# A nanobody against a sulfurtransferase: substitutions at the interface

The starting design was a nanobody (VHH) set against a sulfurtransferase, with its CDR loops and part of its framework meeting a largely helical surface.

Target sequence, possibly a single domain of the protein: MYGEEMTLADLERDNNGYLKDLNEWNEDIAVELSKEEGITLTDDSFKLINFLRNEYINNNANQPNERNMVKSLKDDWKGKLSTKELYVLFPKGPAKQAGKIAGLPETKRKGGY

Starting nanobody: EVQLVESGGGLVQPGGSLRLSCAASGRTFGAYVSGWFRQAPGQEREFVALIDKDTDDPDYSDSAKGRFTISRDNAKNTVYLQMNSLKPEDTGVYFCAALDDDDGSLRYWGQGTQVTVSS

Structure prediction before any mutation:
């Protein structure tokens, strides 16, 4: 640990507010990012956040789409999981908001897709 | 392809009601998670209400719960949003959306209908 606990204010971010170094992320940083987004994180929120981080860090920087999020999380989800439940957790878009709160690089949507 | 056309927006006083309609052509709503998003001036588009393609199960944003009701009429290929107890904070452009779960990234949007809640 480099001195005292780092806060979001100590970390470098790009112009759209994405962390520049995903290795500086922790759950406290996620909570700070979520407050900026107007989101209260729940256990279900962290299921998606942790899935996205694992896919990026351990699966060749993969950034799943919403269908892949549902397919991968469905078996461990309490209750029904579809795309709409992801929007309940992340109203401005699960890939965008959960990815940002997960401290991952910005995902660009393919034009016309 | 899906074409989506919203209607029913307008100017209404606080506490009033509006019913938004979204008619689809080309393909049926039954193939999509569908519903409504809104965008206030200077803000990002956000989820308001979505309805499941398989079960007609709805979900609402925190701001819409208890005030708005989404429904679907498959015979008319139309999705509705009943908005009651409208507040100035509900002002914005309301977009109909159909989300293609097969690709996860493929989305269809209407042109939007303006809702203004003002005295």
């Amino acid at each position: 640990m480099y001195g005292e606990e780092m806060t979001l204010a100590d970390l470098e971010r790009d112009n759209n507010g994405y962390l520049k170094d995903l290795n500086e992320w922790n759950e406290d940083i996620a909570v700070e990012l979520s407050k900026e987004e107007g989101i209260t994180l729940t256990d279900d929120s962290f299921k998606l956040i942790n899935f996205l981080r694992n896919e990026y860090i351990n699966n060749n920087a993969n950034q799943p789409n919403e269908r892949n999020m549902v397919k991968s999380l469905k078996d461990d989800w309490k209750g029904k999981l579809s795309t709409k439940e992801l929007y309940v957790l992340f109203p401005k878009g699960p890939a965008k908001q959960a990815g940002k709160i997960a401290g991952l690089p910005e995902t660009k949507r393919k034009g016309g897709y | 392809e899906v074409q989506l056309v919203e209607s029913g927006g307008g100017l209404v006083q606080p506490g009033g009601s509006l019913r938004l309609s979204c008619a689809a052509s080309g393909r049926t709503f039954g193939a999509y998670v569908s519903g409504w998003f809104r965008q206030a001036p200077g803000q990002e588009r956000e989820f308001v209400a979505l309805i499941d393609k398989d079960t007609d199960d709805p979900d609402y944003s925190d701001s819409a719960k208890g005030r708005f009701t989404i429904s679907r009429d498959n015979a008319k290929n139309t999705v509705y949003l009943q908005m009651n107890s409208l507040k100035p904070e509900d002002t914005g452009v309301y977009f109909c959306a159909a989300l293609d779960d097969d690709d996860g990234s493929l989305r269809y949007w209407g042109q939007g209908t303006q809702v203004t809640v003002s005295s």

Every structure here, and every gain or loss in binding, was computed rather than measured. Numbering is sequential along each chain and follows no antibody scheme. Residues belong to the nanobody unless marked as the target's.

At the centre, V33, L50, D52 and D59 surrounded target K84, while F37, F47, L50 and L99 lay against target Y87. Salt bridges joined E44, D52 and D59 to target K96, K80 and K84, respectively. In CDR3, D101 hydrogen-bonded to target T83, the backbones of D102 and D103 bonded to target R67 and N65, and R107 paired with target E66. Each candidate was made from the best design so far, called the baseline, and compared with it.

## CDR2 and CDR3 at the target's helices

Given L50→Q in CDR2, the model expected greatly diminished binding. Leucine had rested against target K84 and Y87, and with glutamine the nanobody could not be placed reliably. A polar amide is probably a poor partner for an aromatic ring and the hydrocarbon stem of a lysine. L50 stayed.

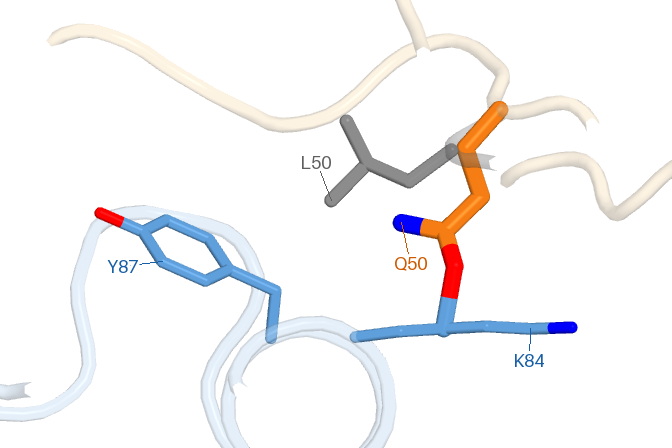
L50→Q beside target K84 and Y87, with the old side chain gray, the new one orange and target residues blue. In every panel, a dashed line is a polar contact in that particular model; the text counts only contacts that most of the models share.

The CDR3 substitution D101→K was predicted to make a worse binder and was dropped. Aspartate had hydrogen-bonded to target T83, whereas the lysine candidate had no dependable pose. Lysine is longer, oppositely charged and unable to accept a hydrogen bond through its side chain, any of which might have mattered.

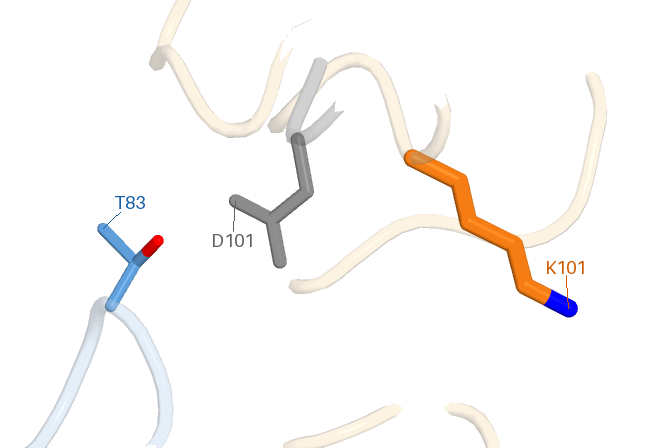
D101→K near target T83, with the candidate laid onto the earlier design's pose.

Against this target, the D103→P candidate was a better predicted binder and became the baseline. The backbone hydrogen bond to target N65 disappeared, and proline only grazed target R67, so the contacts do not explain the gain. Proline restricts the backbone and may have held CDR3 in a useful shape.

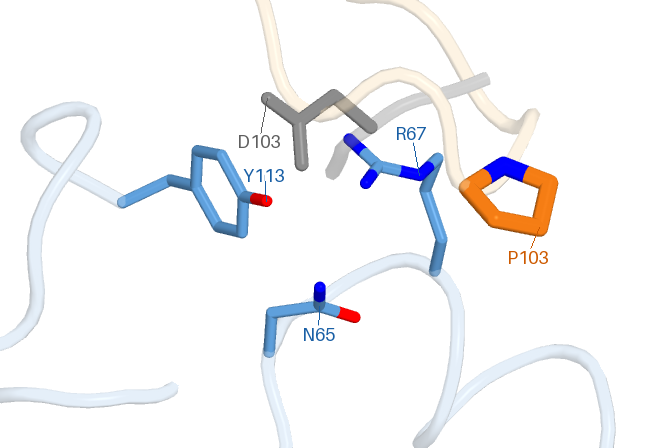
D103→P with target N65, R67 and Y113.

Given L99→D/G104→K/S105→R, expected binding fell sharply, and the baseline stood. L99 had leaned on target T83 and Y87, and the other two positions had brushed target R67. No trustworthy pose emerged. Losing a hydrophobic contact and placing positive charges beside an arginine are both plausible causes, but they were not separated.

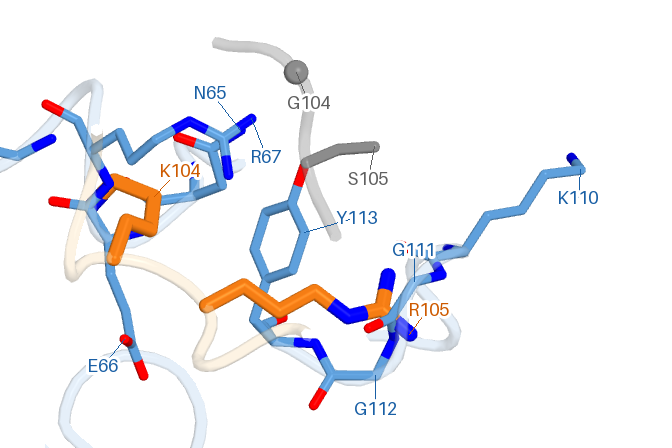
G104→K/S105→R laid onto the earlier pose, near target residues including N65, E66, R67 and Y113.

## CDR1 and CDR3 around target R67 and T83

The combination T28→S/D100→S/S105→D was modelled as a better binder, and all three were carried forward. Position 28 had no lasting target contact in either form. Positions 100 and 105 stayed in light contact with target R67, S100 also brushed target T83, and L99 lost its packing against target Y87. Moving a negative charge along the loop may have suited the arginine, though no single substitution can be credited.

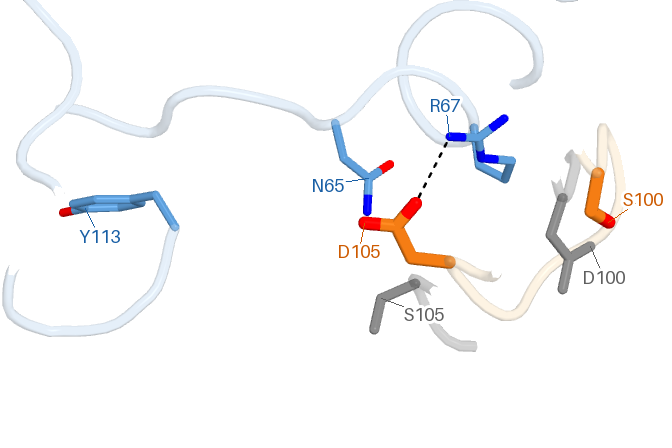
D100→S/S105→D with target N65, R67 and Y113.

The V33→I candidate, altered in CDR1, was a better predicted binder than the baseline and replaced it. Valine had packed against target K84, while the larger isoleucine only skimmed target S82, T83 and K84. The D102 backbone gained a hydrogen bond to target R67, but E44, L50 and L99 lost packing against target K92, Y87 and T83, respectively. The extra carbon may have adjusted how the loops sat, since the local contacts show no clear advantage.

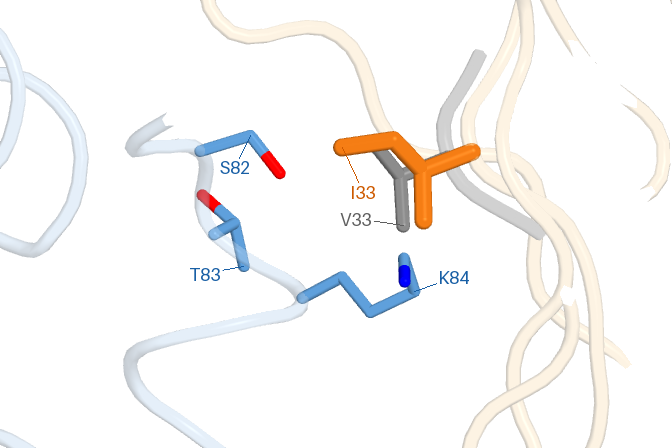
V33→I beside target S82, T83 and K84.

## CDR2 at target K84 and CDR3 at target R67

Given L50→D/I51→Y/D101→E, the model expected much weaker binding, and none was kept. The nanobody took a different pose. Position 50 exchanged packing against target K84 for a hydrogen bond to target T83, and position 51 lost its faint contact. E101 formed a salt bridge with target R67, giving up the aspartate's hold on target V70, S82 and T83. The new polar contacts apparently did not make up for the arrangement they replaced.

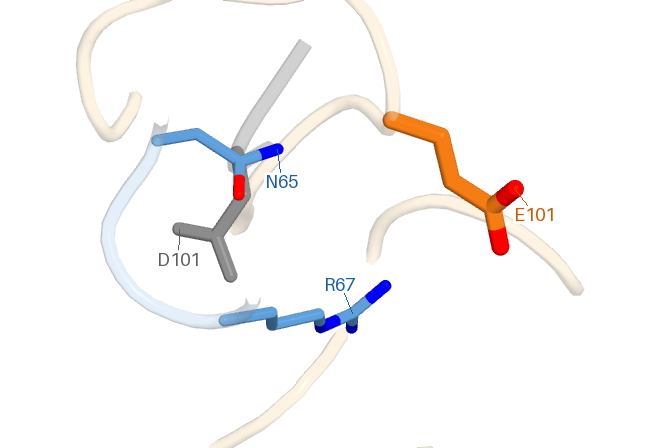
D101→E near target N65 and R67, with the old binder laid onto the new pose.

D54→T/D59→I/P103→G came out as a far worse predicted binder and was set aside. I59 still lay against target K84 and V88 but could not form the salt bridge, and T54 lost a glancing contact with target K80. G103 made backbone hydrogen bonds to target R67 and T83, while the bond from S100 to target R67 and the packing of D101 against target V70 disappeared. The missing charge pair or a more flexible CDR3 could have been responsible.

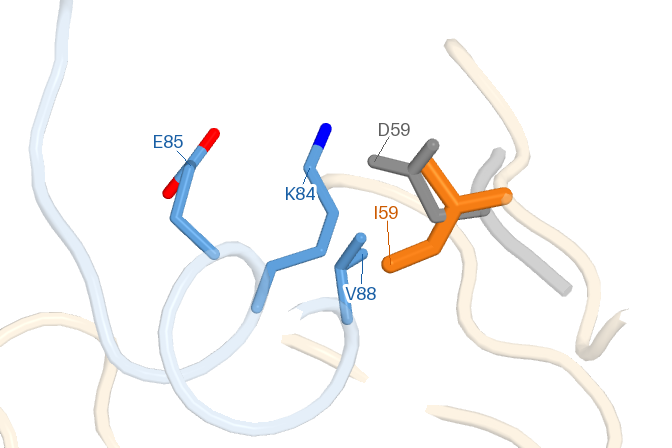
D59→I with target K84, E85 and V88.

Compared with the baseline, the P103→W candidate was predicted to bind far less well, so proline stayed. In the baseline, the P103 backbone hydrogen-bonded to target R67, which tryptophan merely brushed. S100 also lost its bond to that arginine, and D101 came away from target V70. These neighbouring losses suggest that proline supported the shape of the whole loop.

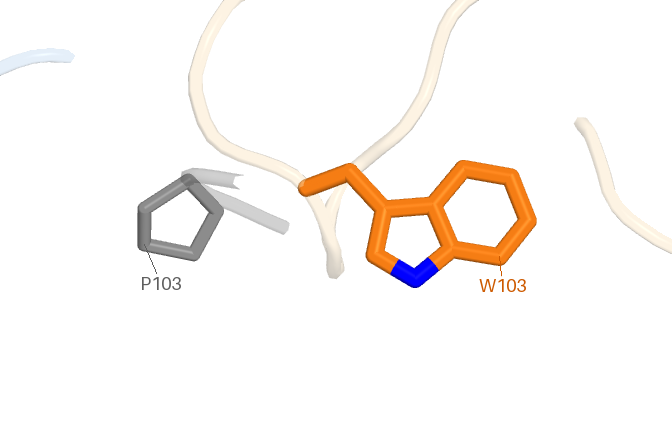
P103→W, with the old binder laid onto the new pose and no target residue close enough to draw.

Given R107→S, expected binding was diminished, and arginine was retained. It had formed a salt bridge with target E66, lain along target R67 and T83, and hydrogen-bonded to that threonine. Serine managed only a light touch on target R67. The long, charged side chain seems to have been worth its closeness to another positive charge.

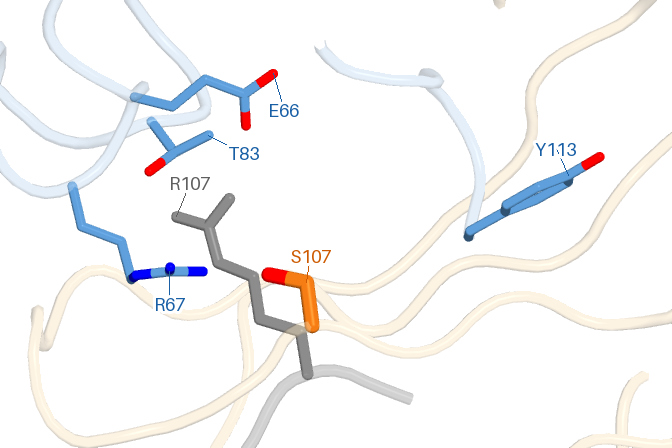
R107→S with target E66, R67, T83 and Y113.

L50→R/D59→G/S100→R was modelled as a much poorer binder and was discarded. The original residues had supplied packing around target K84 and V88, a salt bridge to that lysine and a backbone bond to target R67. The candidate could not be positioned with confidence. Adding arginines and removing an acid near these positive target residues may have caused repulsion, although bulk could also have contributed.

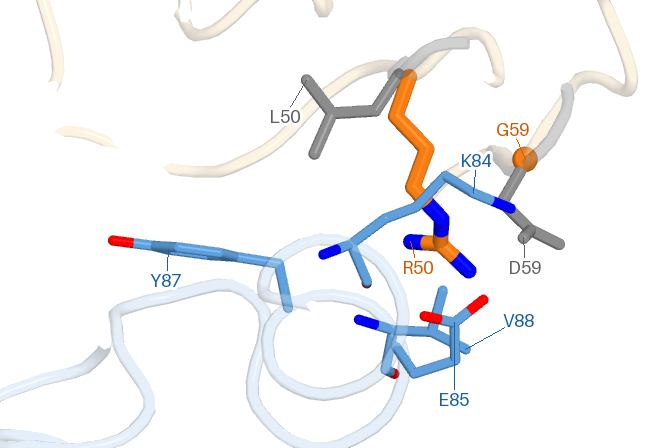
L50→R/D59→G laid onto the earlier pose, beside target K84, E85, Y87 and V88.

The D102→L candidate was a worse predicted binder than the baseline, which stood. The backbone hydrogen bond from position 102 to target R67 faded to a slight contact, S100 lost its own bond there, and R107 no longer packed against target T83. Although D102 bonded through its backbone, its acidic side chain may have helped keep the loop beside the target's arginine.

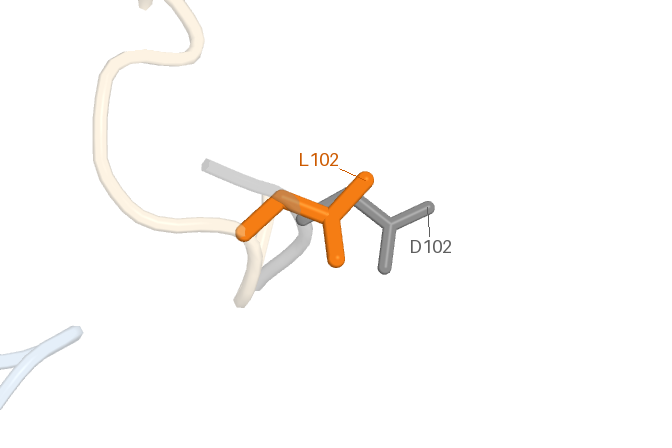
D102→L, with no target residue near enough to be shown.

Given D59→I/D101→S/P103→H, the model expected a large loss of binding, and the set was rejected. The pose shifted. I59 rested against target K84, E85 and V88 without a salt bridge. S101 only grazed target R67, lacking the aspartate's hydrogen bonds to target T83, and H103 made no steady contact. With both loops disturbed, the loss cannot be assigned to one substitution.

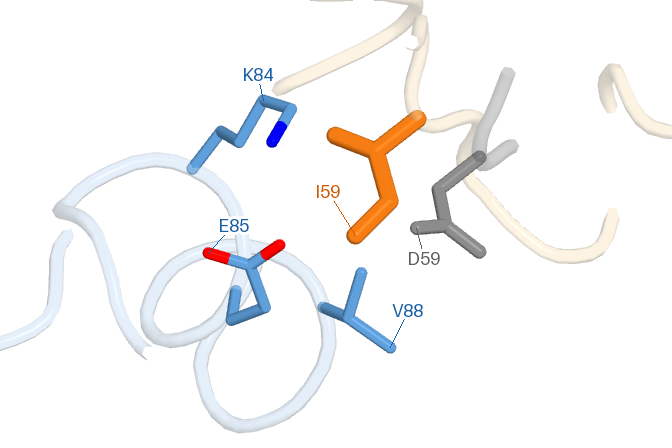
D59→I in this combination, beside target K84, E85 and V88.

S100→T/D102→N/P103→I was predicted to make a far worse binder and went no further. Each of these positions had offered a backbone hydrogen bond to target R67, and afterwards only a faint contact from N102 remained. D101 gained a backbone bond to that arginine but lost its contacts with target V70 and the backbone of target T83. Changing these side chains probably altered how the loop presented its backbone.

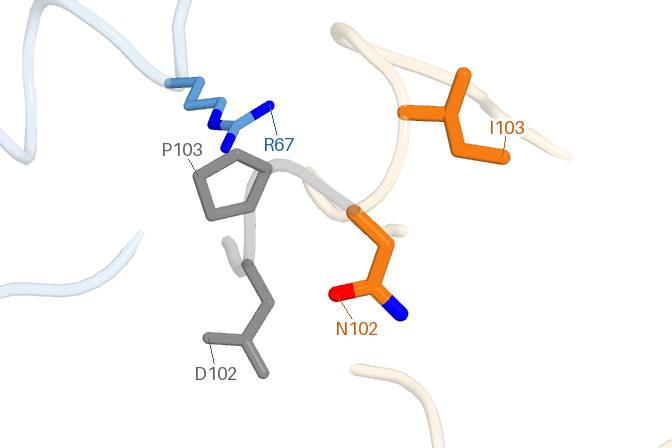
D102→N/P103→I beside target R67.

Against this target, the L50→I/D52→N/R107→Q candidate had weaker predicted binding and was not adopted. I50 lay against target K84 and Y87. N52 hydrogen-bonded to target S82 in place of the salt bridge to target K80, and Q107 reduced the salt bridge with target E66 to a hydrogen bond. Neutral amides may have been inadequate replacements for charged partners, but their effect was not isolated from that of isoleucine.

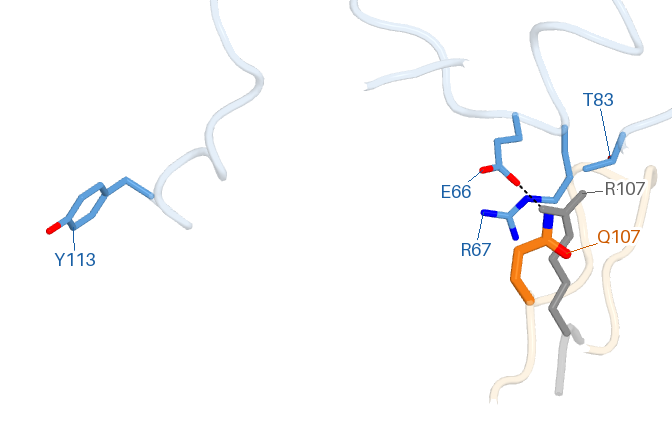
R107→Q with target E66, R67, T83 and Y113.

Given S100→Y, expected binding was greatly reduced, so serine stayed. Tyrosine found no stable target contact, and the backbone bond to target R67 was lost. Next door, D101 came away from target V70 and the backbone of target T83. A large ring may not have fitted the loop conformation that serine allowed.

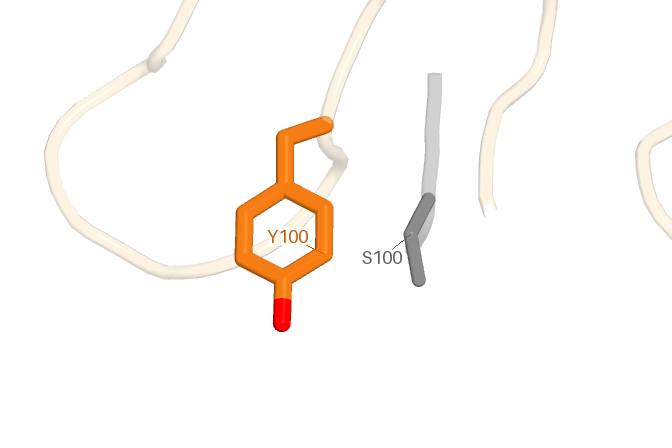
S100→Y, with no target residue within drawing distance.

## CDR2 and CDR1 beside target K84

L50→I on its own was modelled as a worse binder, and leucine was kept. Both isomers packed against target K84, and D57 even gained a salt bridge to that lysine, so the contacts do not account for the decline. Isoleucine branches closer to the backbone and may have fitted less comfortably.

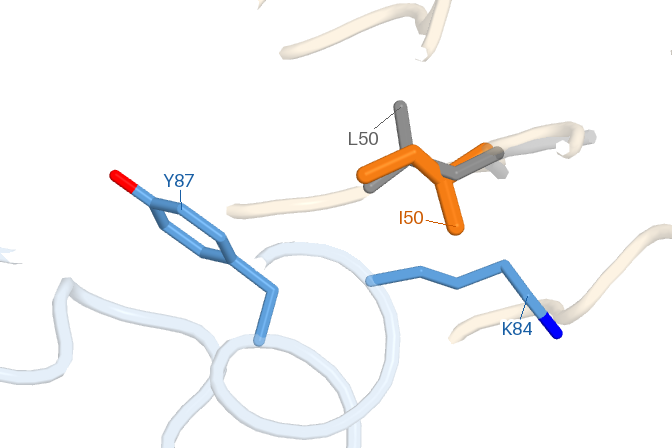
L50→I with target K84 and Y87.

Relative to the baseline, the I33→T candidate was a far worse predicted binder and was dropped. Threonine still skimmed target S82 and K84 but no longer reached target T83. S100 lost its backbone bond to target R67, while D54 gained a salt bridge to target K80. These modest changes hardly explain so large a loss, though the order of isoleucine over valine and threonine suggests a need for hydrophobic bulk.

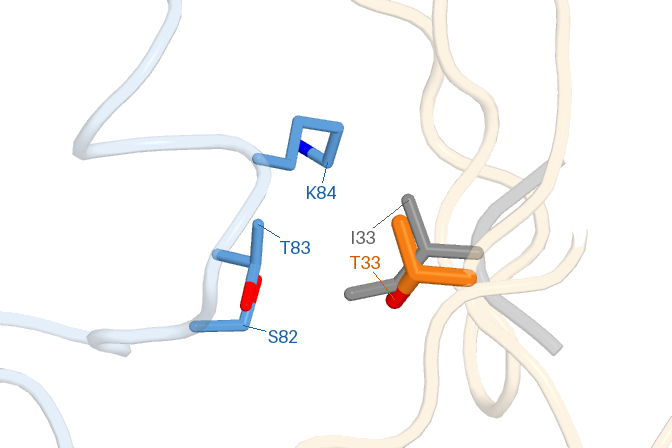
I33→T beside target S82, T83 and K84.

## The whole interface

The best design carried T28→S/V33→I/D100→S/D103→P/S105→D. It was predicted to bind far better than the starting nanobody, and its interface was modelled with confidence.

Final nanobody: EVQLVESGGGLVQPGGSLRLSCAASGRSFGAYISGWFRQAPGQEREFVALIDKDTDDPDYSDSAKGRFTISRDNAKNTVYLQMNSLKPEDTGVYFCAALSDDPGDLRYWGQGTQVTVSS

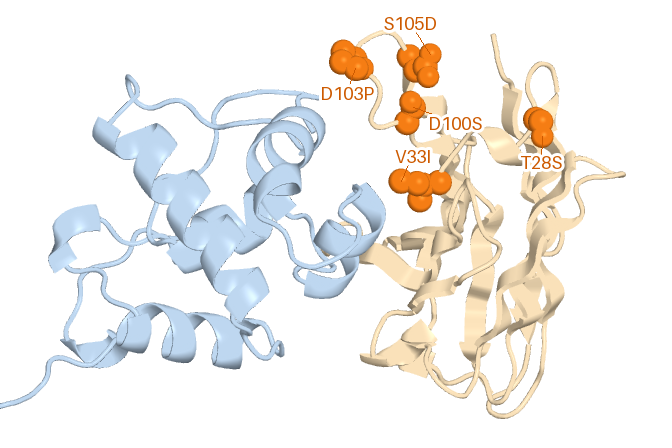
The final complex, with the target pale blue, the nanobody pale orange and side chains that differ from the start shown as orange spheres.

The predictions favor a binder that meets the target's lysines with acids: D52 at target K80, D59 at target K84 and E44 at target K96. Alongside these, they favor leucine at 50 and isoleucine at 33, with the aromatic F37 and F47 covering target Y87. The case for E44, F37 and F47 rests on contacts alone, and D52 and D59 were changed only in combinations.

In CDR3, the predictions favor a loop that turns its backbone toward target R67, with a small serine at 100, aspartate at 102 and proline at 103. D105 joins that contact, though its effect was never isolated. Aspartate at 101 holds target T83, and arginine at 107 reaches target E66. The changes to avoid, as modelled, are polar residues at 33 or 50, bulky rings at 100 or 103, added positive charge near target R67 or K84, and neutral replacements for the salt-bridging side chains.